User: An arginine juts from a helix beside a largely nonpolar patch on this target, a peroxiredoxin from Alphaproteobacteria. The binder is a nanobody, and both chains are numbered sequentially.

Target: MAVDTDTQLRTVEHLTGRDLPPLILPATNGQNVFCTDLAGWSVFYFYPRTSPPNAMPIEGWNEIPGARGCTPQSCGFRDHFEDLKSAGATAVFGVSAQDTDYQREAVDRLRLPFPLISDTGMLFHRTLGLPVFTAAGLTLYGRVTLVTFGNSIKQVFDPVSDPAGNAQTVLAHLKTQQQE

Starting binder: EVQLVESGGGLVQPGGSLRLSCAASGRTSSINSEAWFRQAPGQEREFVAGILELLGETLYADSVRGRFTNSRDNSKNTLYLQMNSLRAEDTAVYYCAAIDYIAVLDPNSEKLFAYWGQGTLVTVSS

A model of the two together, with the target as the first chain:
């Protein structure tokens, strides 16, 4: 469900320092992700919805702020994946509200070296208050990126105003953690 | 480790009521999803009701909606299933189940549950 803008904006920056909720969610690599069992640095980039080639366009999509950019964001994380790992990331996940079958199309087409997590129940939104919006009857995640160590949220990127550059921003952040 | 023990099963007439209890012990503070399943003789086990305690959400199978109420007493680590307006087709062994994680619960969620009770028999018969 779309949230009130006042409610949506109140808590996102305060997520730094909180723990990830104990979610279990399916992913495109055929495994479930246990969000509190991850070790080391993990990146969770939330995105609204990829559009397969030849799919019918969602009416009004281009007019919704932040809706576009899922492909360039994912490609950015793909292209910088080895750099992210060298900077200490042990996991990268894209997260959206579509089911795993839908997401697998994007993994295959874009050759993503990391899995996408399916959150059809909006569990991240319901437990952490992450922003959502409604388009064509669909409830979709707004574009936010979380960087975690273990289950602790260490950095929140919101808004992600440059989806194509998001991976580089995360990479820069991880490099500062290596120097500490 | 979590251990679950059901109680409250028995013989009841059609239209009657029964309350099942599921007492949890062990590392119960880690439980985030709880559910009741049932299995009639010769049938597959089926989802009855579920609770996502941290989200305050209670889910019911269509066959029991409006007749069964699922609830929890956190001070006793006990899950309850209040069964009203019982019918012959409600006859089954009832199981409680739990998992450490918050998950999307639906009729196919059985495989996600790590902890299971031994079951308690409910017989609805004239």
């Amino acid at each position: 469900m779309a949230v009130d803008t006042d409610t949506q904006l109140r808590t996102v920056e305060h997520l730094t320092g909180r723990d990830l909720p104990p979610l279990i969610l399916p992913a495109t690599n055929g495994q479930n992700v246990f969000c509190t069992d991850l070790a080391g640095w993990s990146v969770f980039y939330f995105y609204p919805r990829t559009s397969p080639p030849n799919a019918m366009p969602i009416e009004g999509w281009n007019e919704i702020p932040g809706a576009r950019g899922c492909t360039p964001q994912s490609c950015g994380f793909r292209d910088h994946f080895e750099d992210l790992k060298s900077a200490g990331a042990t996991a990268v996940f894209g997260v959206s509200a579509q089911d795993t079958d839908y997401q697998r199309e994007a993994v295959d087409r874009l050759r993503l070296p990391f899995p996408l997590i399916s959150d059809t129940g909006m569990l991240f939104h319901r437990t952490l208050g992450l922003p959502v919006f409604t388009a064509a009857g669909l409830t979709l995640y707004g574009r936010v990126t979380l960087v975690t160590f273990g289950n602790s949220i260490k950095q929140v990127f919101d808004p992600v105003s440059d989806p194509a550059g998001n991976a580089q921003t995360v990479l820069a952040h991880l490099k500062t953690q290596q120097q500490e | 480790e979590v251990q679950l023990v059901e109680s409250g099963g028995g013989l009841v007439q059609p239209g009657g009521s029964l309350r099942l209890s599921c007492a949890a012990s062990g590392r119960t503070s880690s439980i985030n999803s709880e559910a009741w399943f049932r299995q009639a003789p010769g049938q597959e086990r089926e989802f009855v009701a579920g609770i996502l305690e941290l989200l305050g959400e209670t889910l019911y199978a269509d066959s029991v909606r409006g007749r069964f109420t699922n609830s929890r007493d956190n001070s006793k680590n006990t899950l309850y299933l209040q069964m009203n307006s019982l019918r012959a087709e409600d006859t089954a062994v009832y199981y409680c189940a739990a998992i450490d994680y918050i998950a999307v619960l639906d009729p196919n969620s059985e495989k996600l549950f790590a902890y299971w009770g031994q079951g308690t028999l409910v017989t609805v018969s004239s």

How do they meet?

Advisor: The binder's CDR3 loop lies along target residues Pro22 to Ile24, reaching Phe34, Asp37 and Leu123, while CDR2 meets that arginine, Arg126. All structures and substitution effects here are inferred by computation rather than measured.

User: The first round puts leucine in place of Ile99 and valine in place of Ile102, both in CDR3. Ile99 has no steady contact; Ile102 lies against target Pro22, Leu23 and Leu123, with backbone hydrogen bonds to Pro22 and Ile24. Is the binder likely to get stickier?

Advisor: Yes, it is predicted to be stickier, and this becomes the parent, the best design so far. Val102 keeps the backbone bonds and both leucine contacts, Leu99 grazes target Ile24, and binder Leu54 gains target Thr127. The loop may settle more comfortably, though neither substitution can be credited alone.

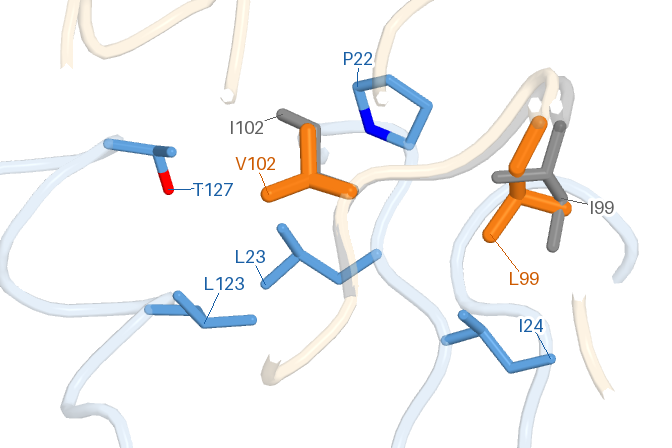
Valine in place of Ile102 and leucine in place of Ile99 near target Pro22, Ile24 and Leu123, with old side chains gray, new ones orange and the target blue. Dashes in these pictures mark polar contacts in a single prediction; the text goes by what most predictions agree on, which may be fewer bonds.

User: Next is glutamate in place of Leu55, which rests on target Arg126, and tryptophan in place of Tyr101, which covers target Pro22, Leu23, Ile24 and Phe34 and hydrogen-bonds to Asp37. Should I expect binding to change?

Advisor: Yes, much for the worse in the prediction, with no reliable pose. Glutamate might seem to suit arginine, but it removes a nonpolar contact, and tryptophan lacks tyrosine's hydroxyl. Either could be responsible.

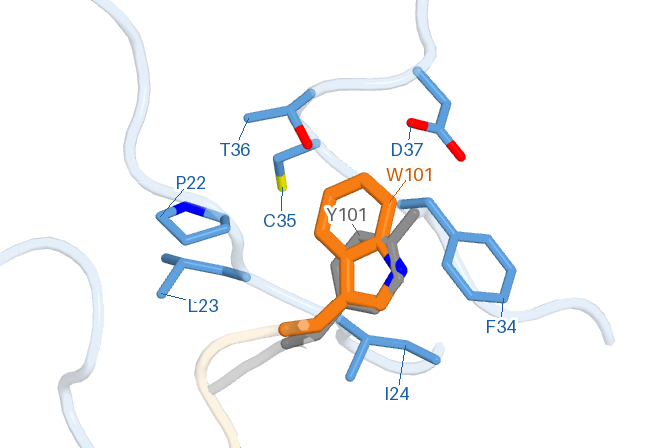
Tryptophan in place of Tyr101, laid onto the parent's pose near target Phe34 and Asp37.

User: Take tryptophan in place of Tyr101 again, now with valine in place of Ala103, which brushes target Ile24 and Leu123. Tell me if that compromises binding.

Advisor: Yes, predicted binding weakens. Trp101 still covers target Pro22, Ile24 and Phe34 but loses Leu23 and the Asp37 bond, a plausible cause. Val103 touches as lightly as alanine.

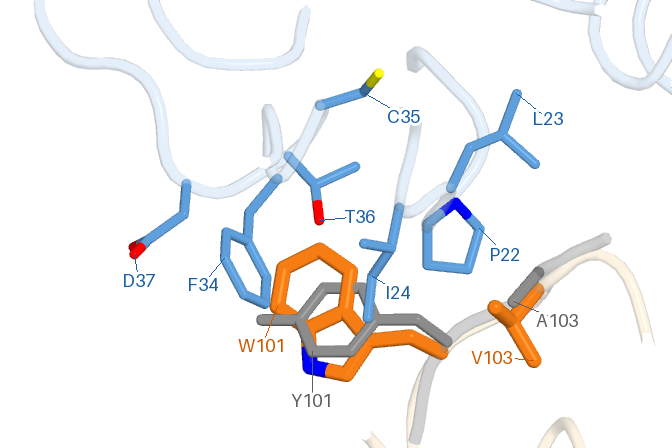
Tryptophan in place of Tyr101 and valine in place of Ala103, with target Ile24, Phe34 and Asp37.

User: With tyrosine in place of Leu99, which grazes target Ile24, and alanine in place of Val102, which sits on target Leu23 and Leu123, is affinity gained or lost?

Advisor: Much of the predicted affinity is lost, and no convincing pose emerges. Alanine probably covers the leucines poorly, and tyrosine may crowd the loop.

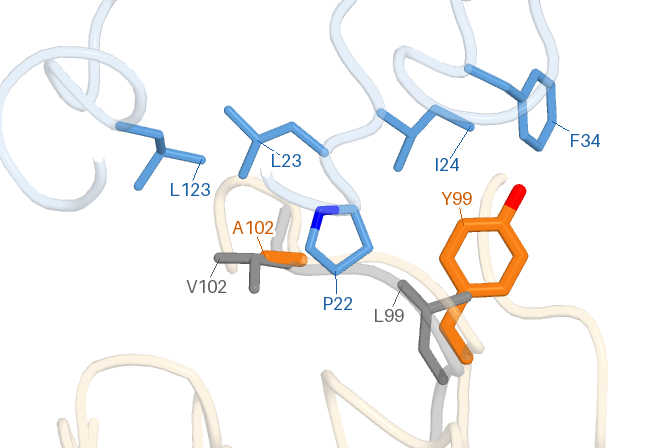
Alanine in place of Val102 and tyrosine in place of Leu99, near target Leu23, Ile24 and Leu123.

User: Now try glutamine in place of the binder's Asn32 in CDR1, leucine in place of Glu53 in CDR2, and asparagine in place of Asp100. Asn32 and Asp100 skim target Pro22; Glu53 has no steady partner. Likely stickier?

Advisor: Yes, likely stickier, giving a new parent. The longer Gln32 rests against Pro22, Asn100 still skims it, and Leu53 makes no lasting contact. Binder Leu55 takes over target Thr127 from Leu54. Closer packing or shedding two negative charges could explain the gain.

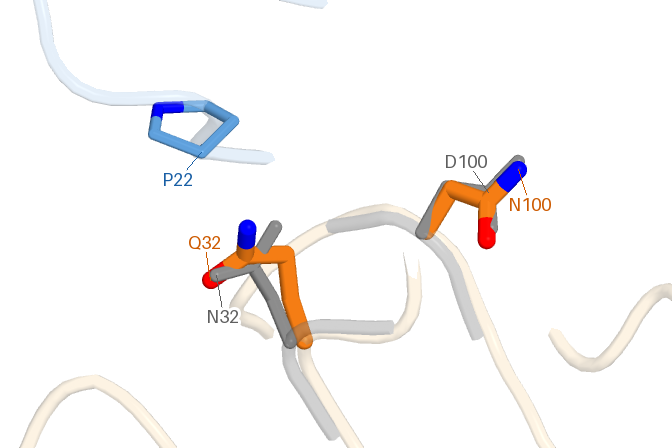
Glutamine in place of binder Asn32 and asparagine in place of Asp100, beside target Pro22.

User: Consider valine in place of Leu99, alanine in place of Glu110 and aspartate in place of Ala114. Of the old residues, only Leu99 reaches the target, lightly, at Ile24. Should binding stay intact?

Advisor: No, it is predicted to worsen sharply. None of the new residues holds a contact. Losing one light touch hardly explains this; the shape of CDR3 may be affected.

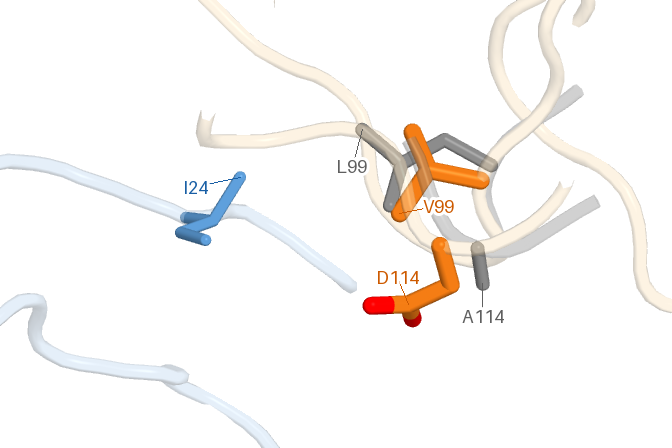
Valine in place of Leu99 and aspartate in place of Ala114, with target Ile24.

User: Glu57 forms a salt bridge with target Arg126, and Leu112 brushes target Ile24 and Asn32. Tell me if glycine in place of Glu57, with isoleucine in place of Leu112, compromises binding.

Advisor: Yes, severely, according to the prediction. Ile112 presses more closely on Ile24, but Gly57 makes no steady contact. The missing charge pair is the likelier cause.

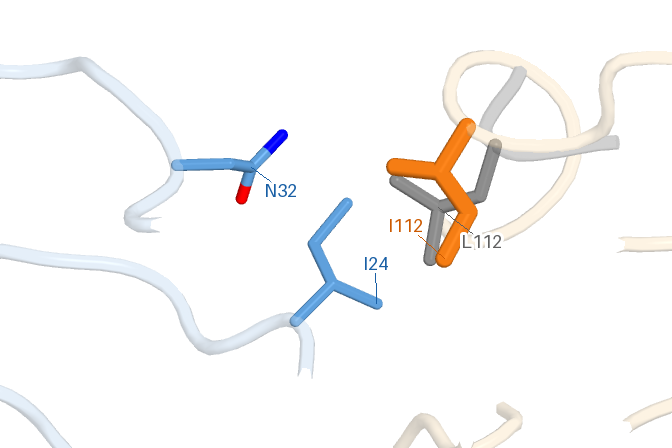
Isoleucine in place of Leu112, near target Ile24 and Asn32.

User: What about alanine in place of Leu55, now on target Arg126 and Thr127, and arginine in place of Tyr101, on the patch around target Phe34? Does affinity rise or fall?

Advisor: Predicted affinity falls steeply, and the pose is uncertain. Arginine could in principle pair with target Asp37, but it brings charge onto a greasy surface, while alanine offers the helix little to grip.

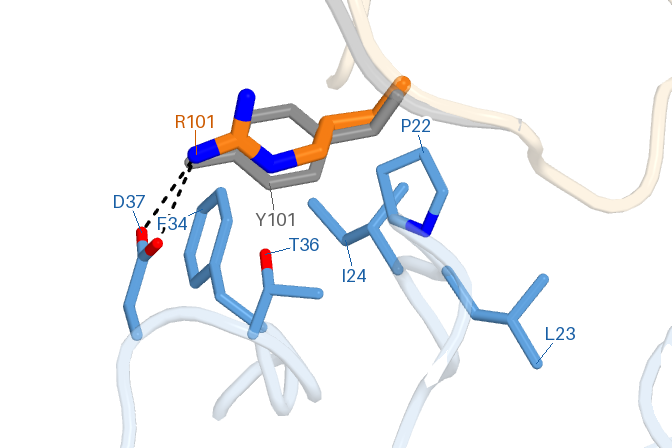
Arginine in place of Tyr101, near target Ile24, Phe34 and Asp37.

User: This round has valine in place of Leu99, methionine in place of Tyr101 and isoleucine in place of Val102, all residues lying along target Pro22 to Ile24. Is that likely stickier?

Advisor: No, likely far less sticky. Met101 keeps the nonpolar contacts without the Asp37 bond, Ile102 regains target Pro22, and Val99 loses touch. Binder Asp106 and Lys111 gain hydrogen bonds to target Thr120 and Asn32, and Leu112 settles on Ile24, but binder Gln32 leaves Pro22 and Leu55 leaves Thr127. The new contacts apparently cannot offset the losses.

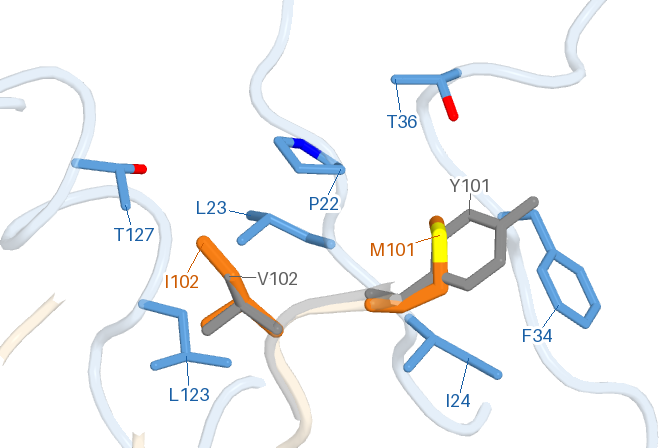
Methionine in place of Tyr101 and isoleucine in place of Val102, with target Pro22, Phe34 and Leu123.

User: Suppose we have phenylalanine in place of Tyr101, serine in place of Val102 and valine in place of Ala103. The old trio spans target Asp37, Phe34, Leu23 and Leu123. Should I expect a change?

Advisor: Expect much weaker binding, with no dependable pose. Phenylalanine lacks the hydroxyl for Asp37, and polar serine probably suits the leucines poorly.

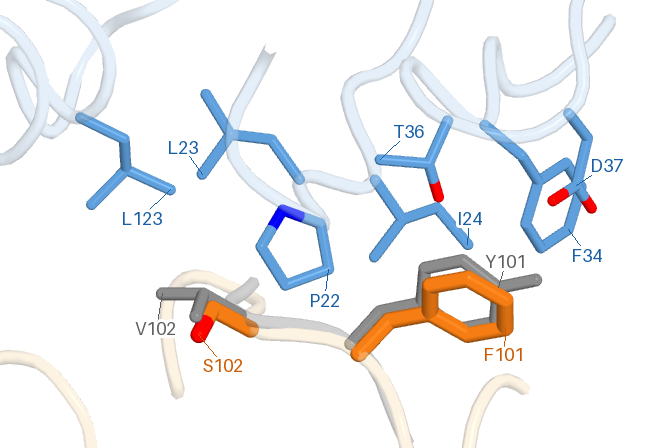
Phenylalanine in place of Tyr101 and serine in place of Val102, laid onto the parent's pose near target Asp37 and Leu123.

User: Leu55 and Glu57 both meet target Arg126, and Leu55 also touches Thr127. Tell me if tryptophan in place of Leu55 and tyrosine in place of Glu57 compromise binding.

Advisor: Yes, modelled binding suffers greatly. Both rings lie against Arg126, and Trp55 keeps Thr127, but the salt bridge is gone. Aromatic packing seems a poor replacement for an opposite charge.

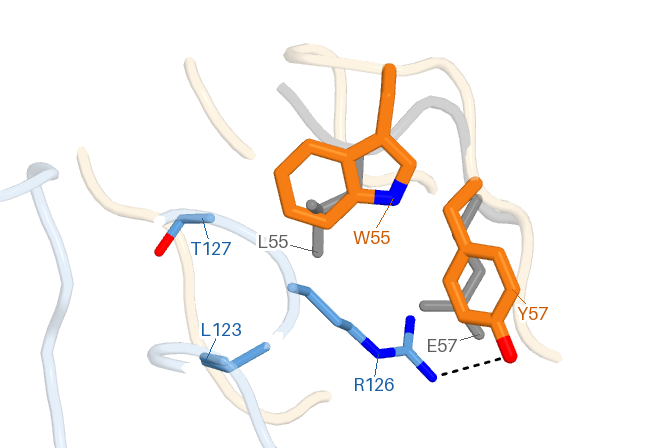
Tryptophan in place of Leu55 and tyrosine in place of Glu57, beside target Arg126 and Thr127.

User: Ala103 grazes target Ile24 and Leu123, and Pro107 has no steady contact. With leucine in place of Ala103 and asparagine in place of Pro107, is affinity lost or gained?

Advisor: It gains predicted affinity and becomes the parent. Leu103 still only grazes, and Asn107 stays clear. Binder Leu54 regains target Thr127, Tyr101 trades packing on Leu23 for Asp37, and Val104 leaves Leu123. These shifts don't clearly explain the gain.

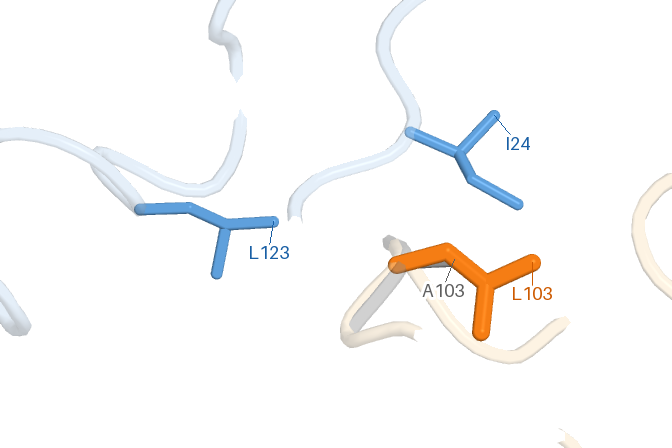
Leucine in place of Ala103, near target Ile24 and Leu123.

User: Is phenylalanine in place of both Leu54, on target Thr127, and Tyr101, bonded to target Asp37, likely to make it stickier?

Advisor: No, likely much less sticky. Phe54 keeps Thr127 and adds target Pro22. Phe101 retains Pro22, Ile24 and Phe34 but loses Asp37. That points to the hydroxyl, although extra bulk at 54 may contribute.

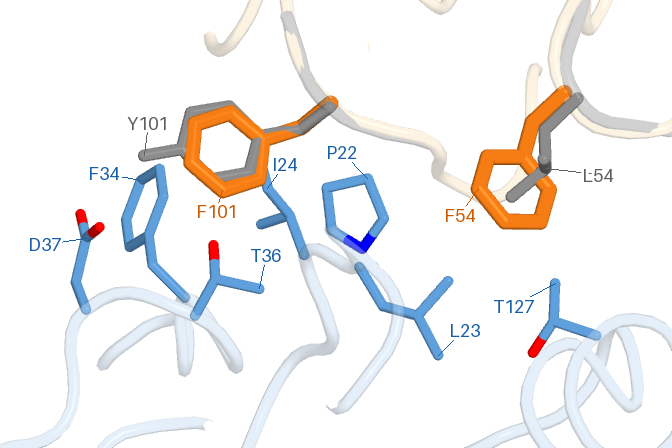
Phenylalanine in place of Tyr101 and Leu54, with target Pro22, Asp37 and Thr127.

User: With isoleucine in place of both Leu99, which skims target Ile24, and Tyr101, which reaches target Phe34 and Asp37, should binding hold?

Advisor: No, it is computed to be far weaker, without a trustworthy pose. Isoleucine at 99 already appears in the posed starting design, so suspicion falls on losing tyrosine's ring and hydroxyl.

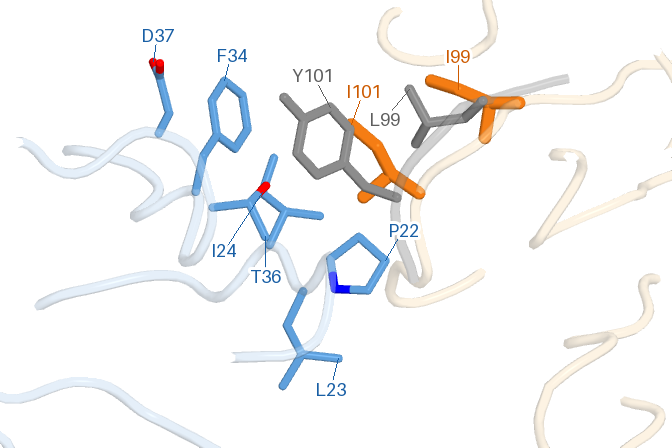
Isoleucine in place of Tyr101 and Leu99, near target Ile24, Phe34 and Asp37.

User: Tell me if glycine in place of both Tyr101, on that same patch, and Leu112, now resting on target Asn32, compromises binding.

Advisor: Yes, predicted binding drops drastically, and no clear pose remains. Glycine removes both side chains and probably loosens the loop.

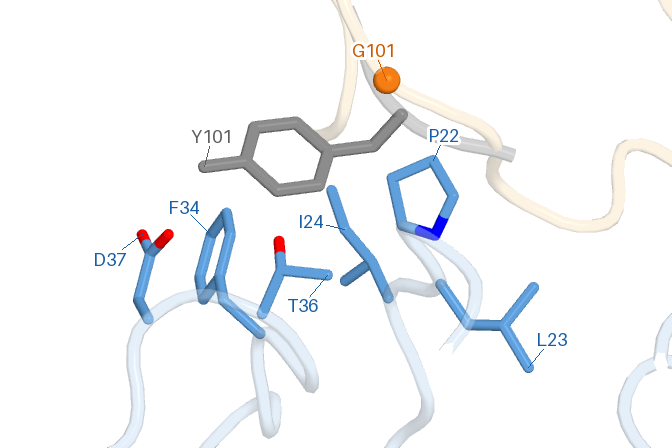
Glycine in place of Tyr101, laid onto the parent's pose near target Phe34 and Asp37.

User: Which design comes out best, and what does this target want?

Advisor: The round twelve design, which also carries the substitutions of rounds one and five, has a confidently modelled interface and is predicted to bind far better than the start.

Final binder: EVQLVESGGGLVQPGGSLRLSCAASGRTSSIQSEAWFRQAPGQEREFVAGILLLLGETLYADSVRGRFTNSRDNSKNTLYLQMNSLRAEDTAVYYCAALNYVLVLDNNSEKLFAYWGQGTLVTVSS

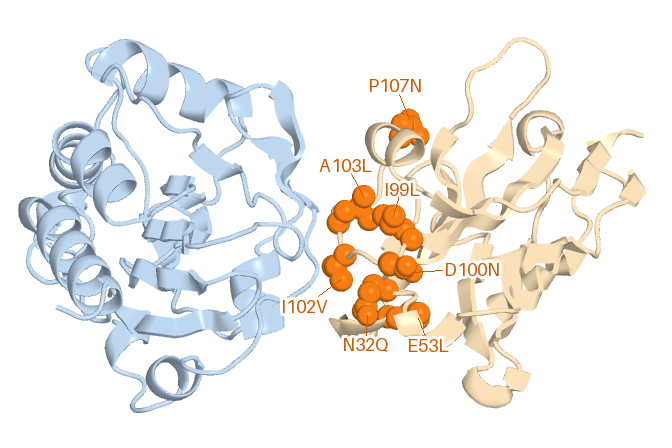
The final complex, target pale blue and binder pale orange, with side chains that differ from the start as orange spheres.

Substitutions always come in groups here, so individual roles are inferred. The predictions favor tyrosine at binder position 101, with its ring on target Pro22, Ile24 and Phe34 and its hydroxyl bonded to Asp37. At 102 they favor a branched nonpolar side chain such as valine, covering target Leu23 and Leu123 while its backbone pairs with Pro22 and Ile24. On the helix, they favor glutamate at 57 against target Arg126, with leucines at 54 and 55 covering Thr127 and Arg126. Binder Gln32 on target Pro22 and Leu112 on target Asn32 complete the rim.

They argue against replacing Tyr101, even with another aromatic, giving up the charge at 57, or putting alanine or serine at 102. Light contact is no license to change a residue either, since every variant replacing Leu99 fares much worse.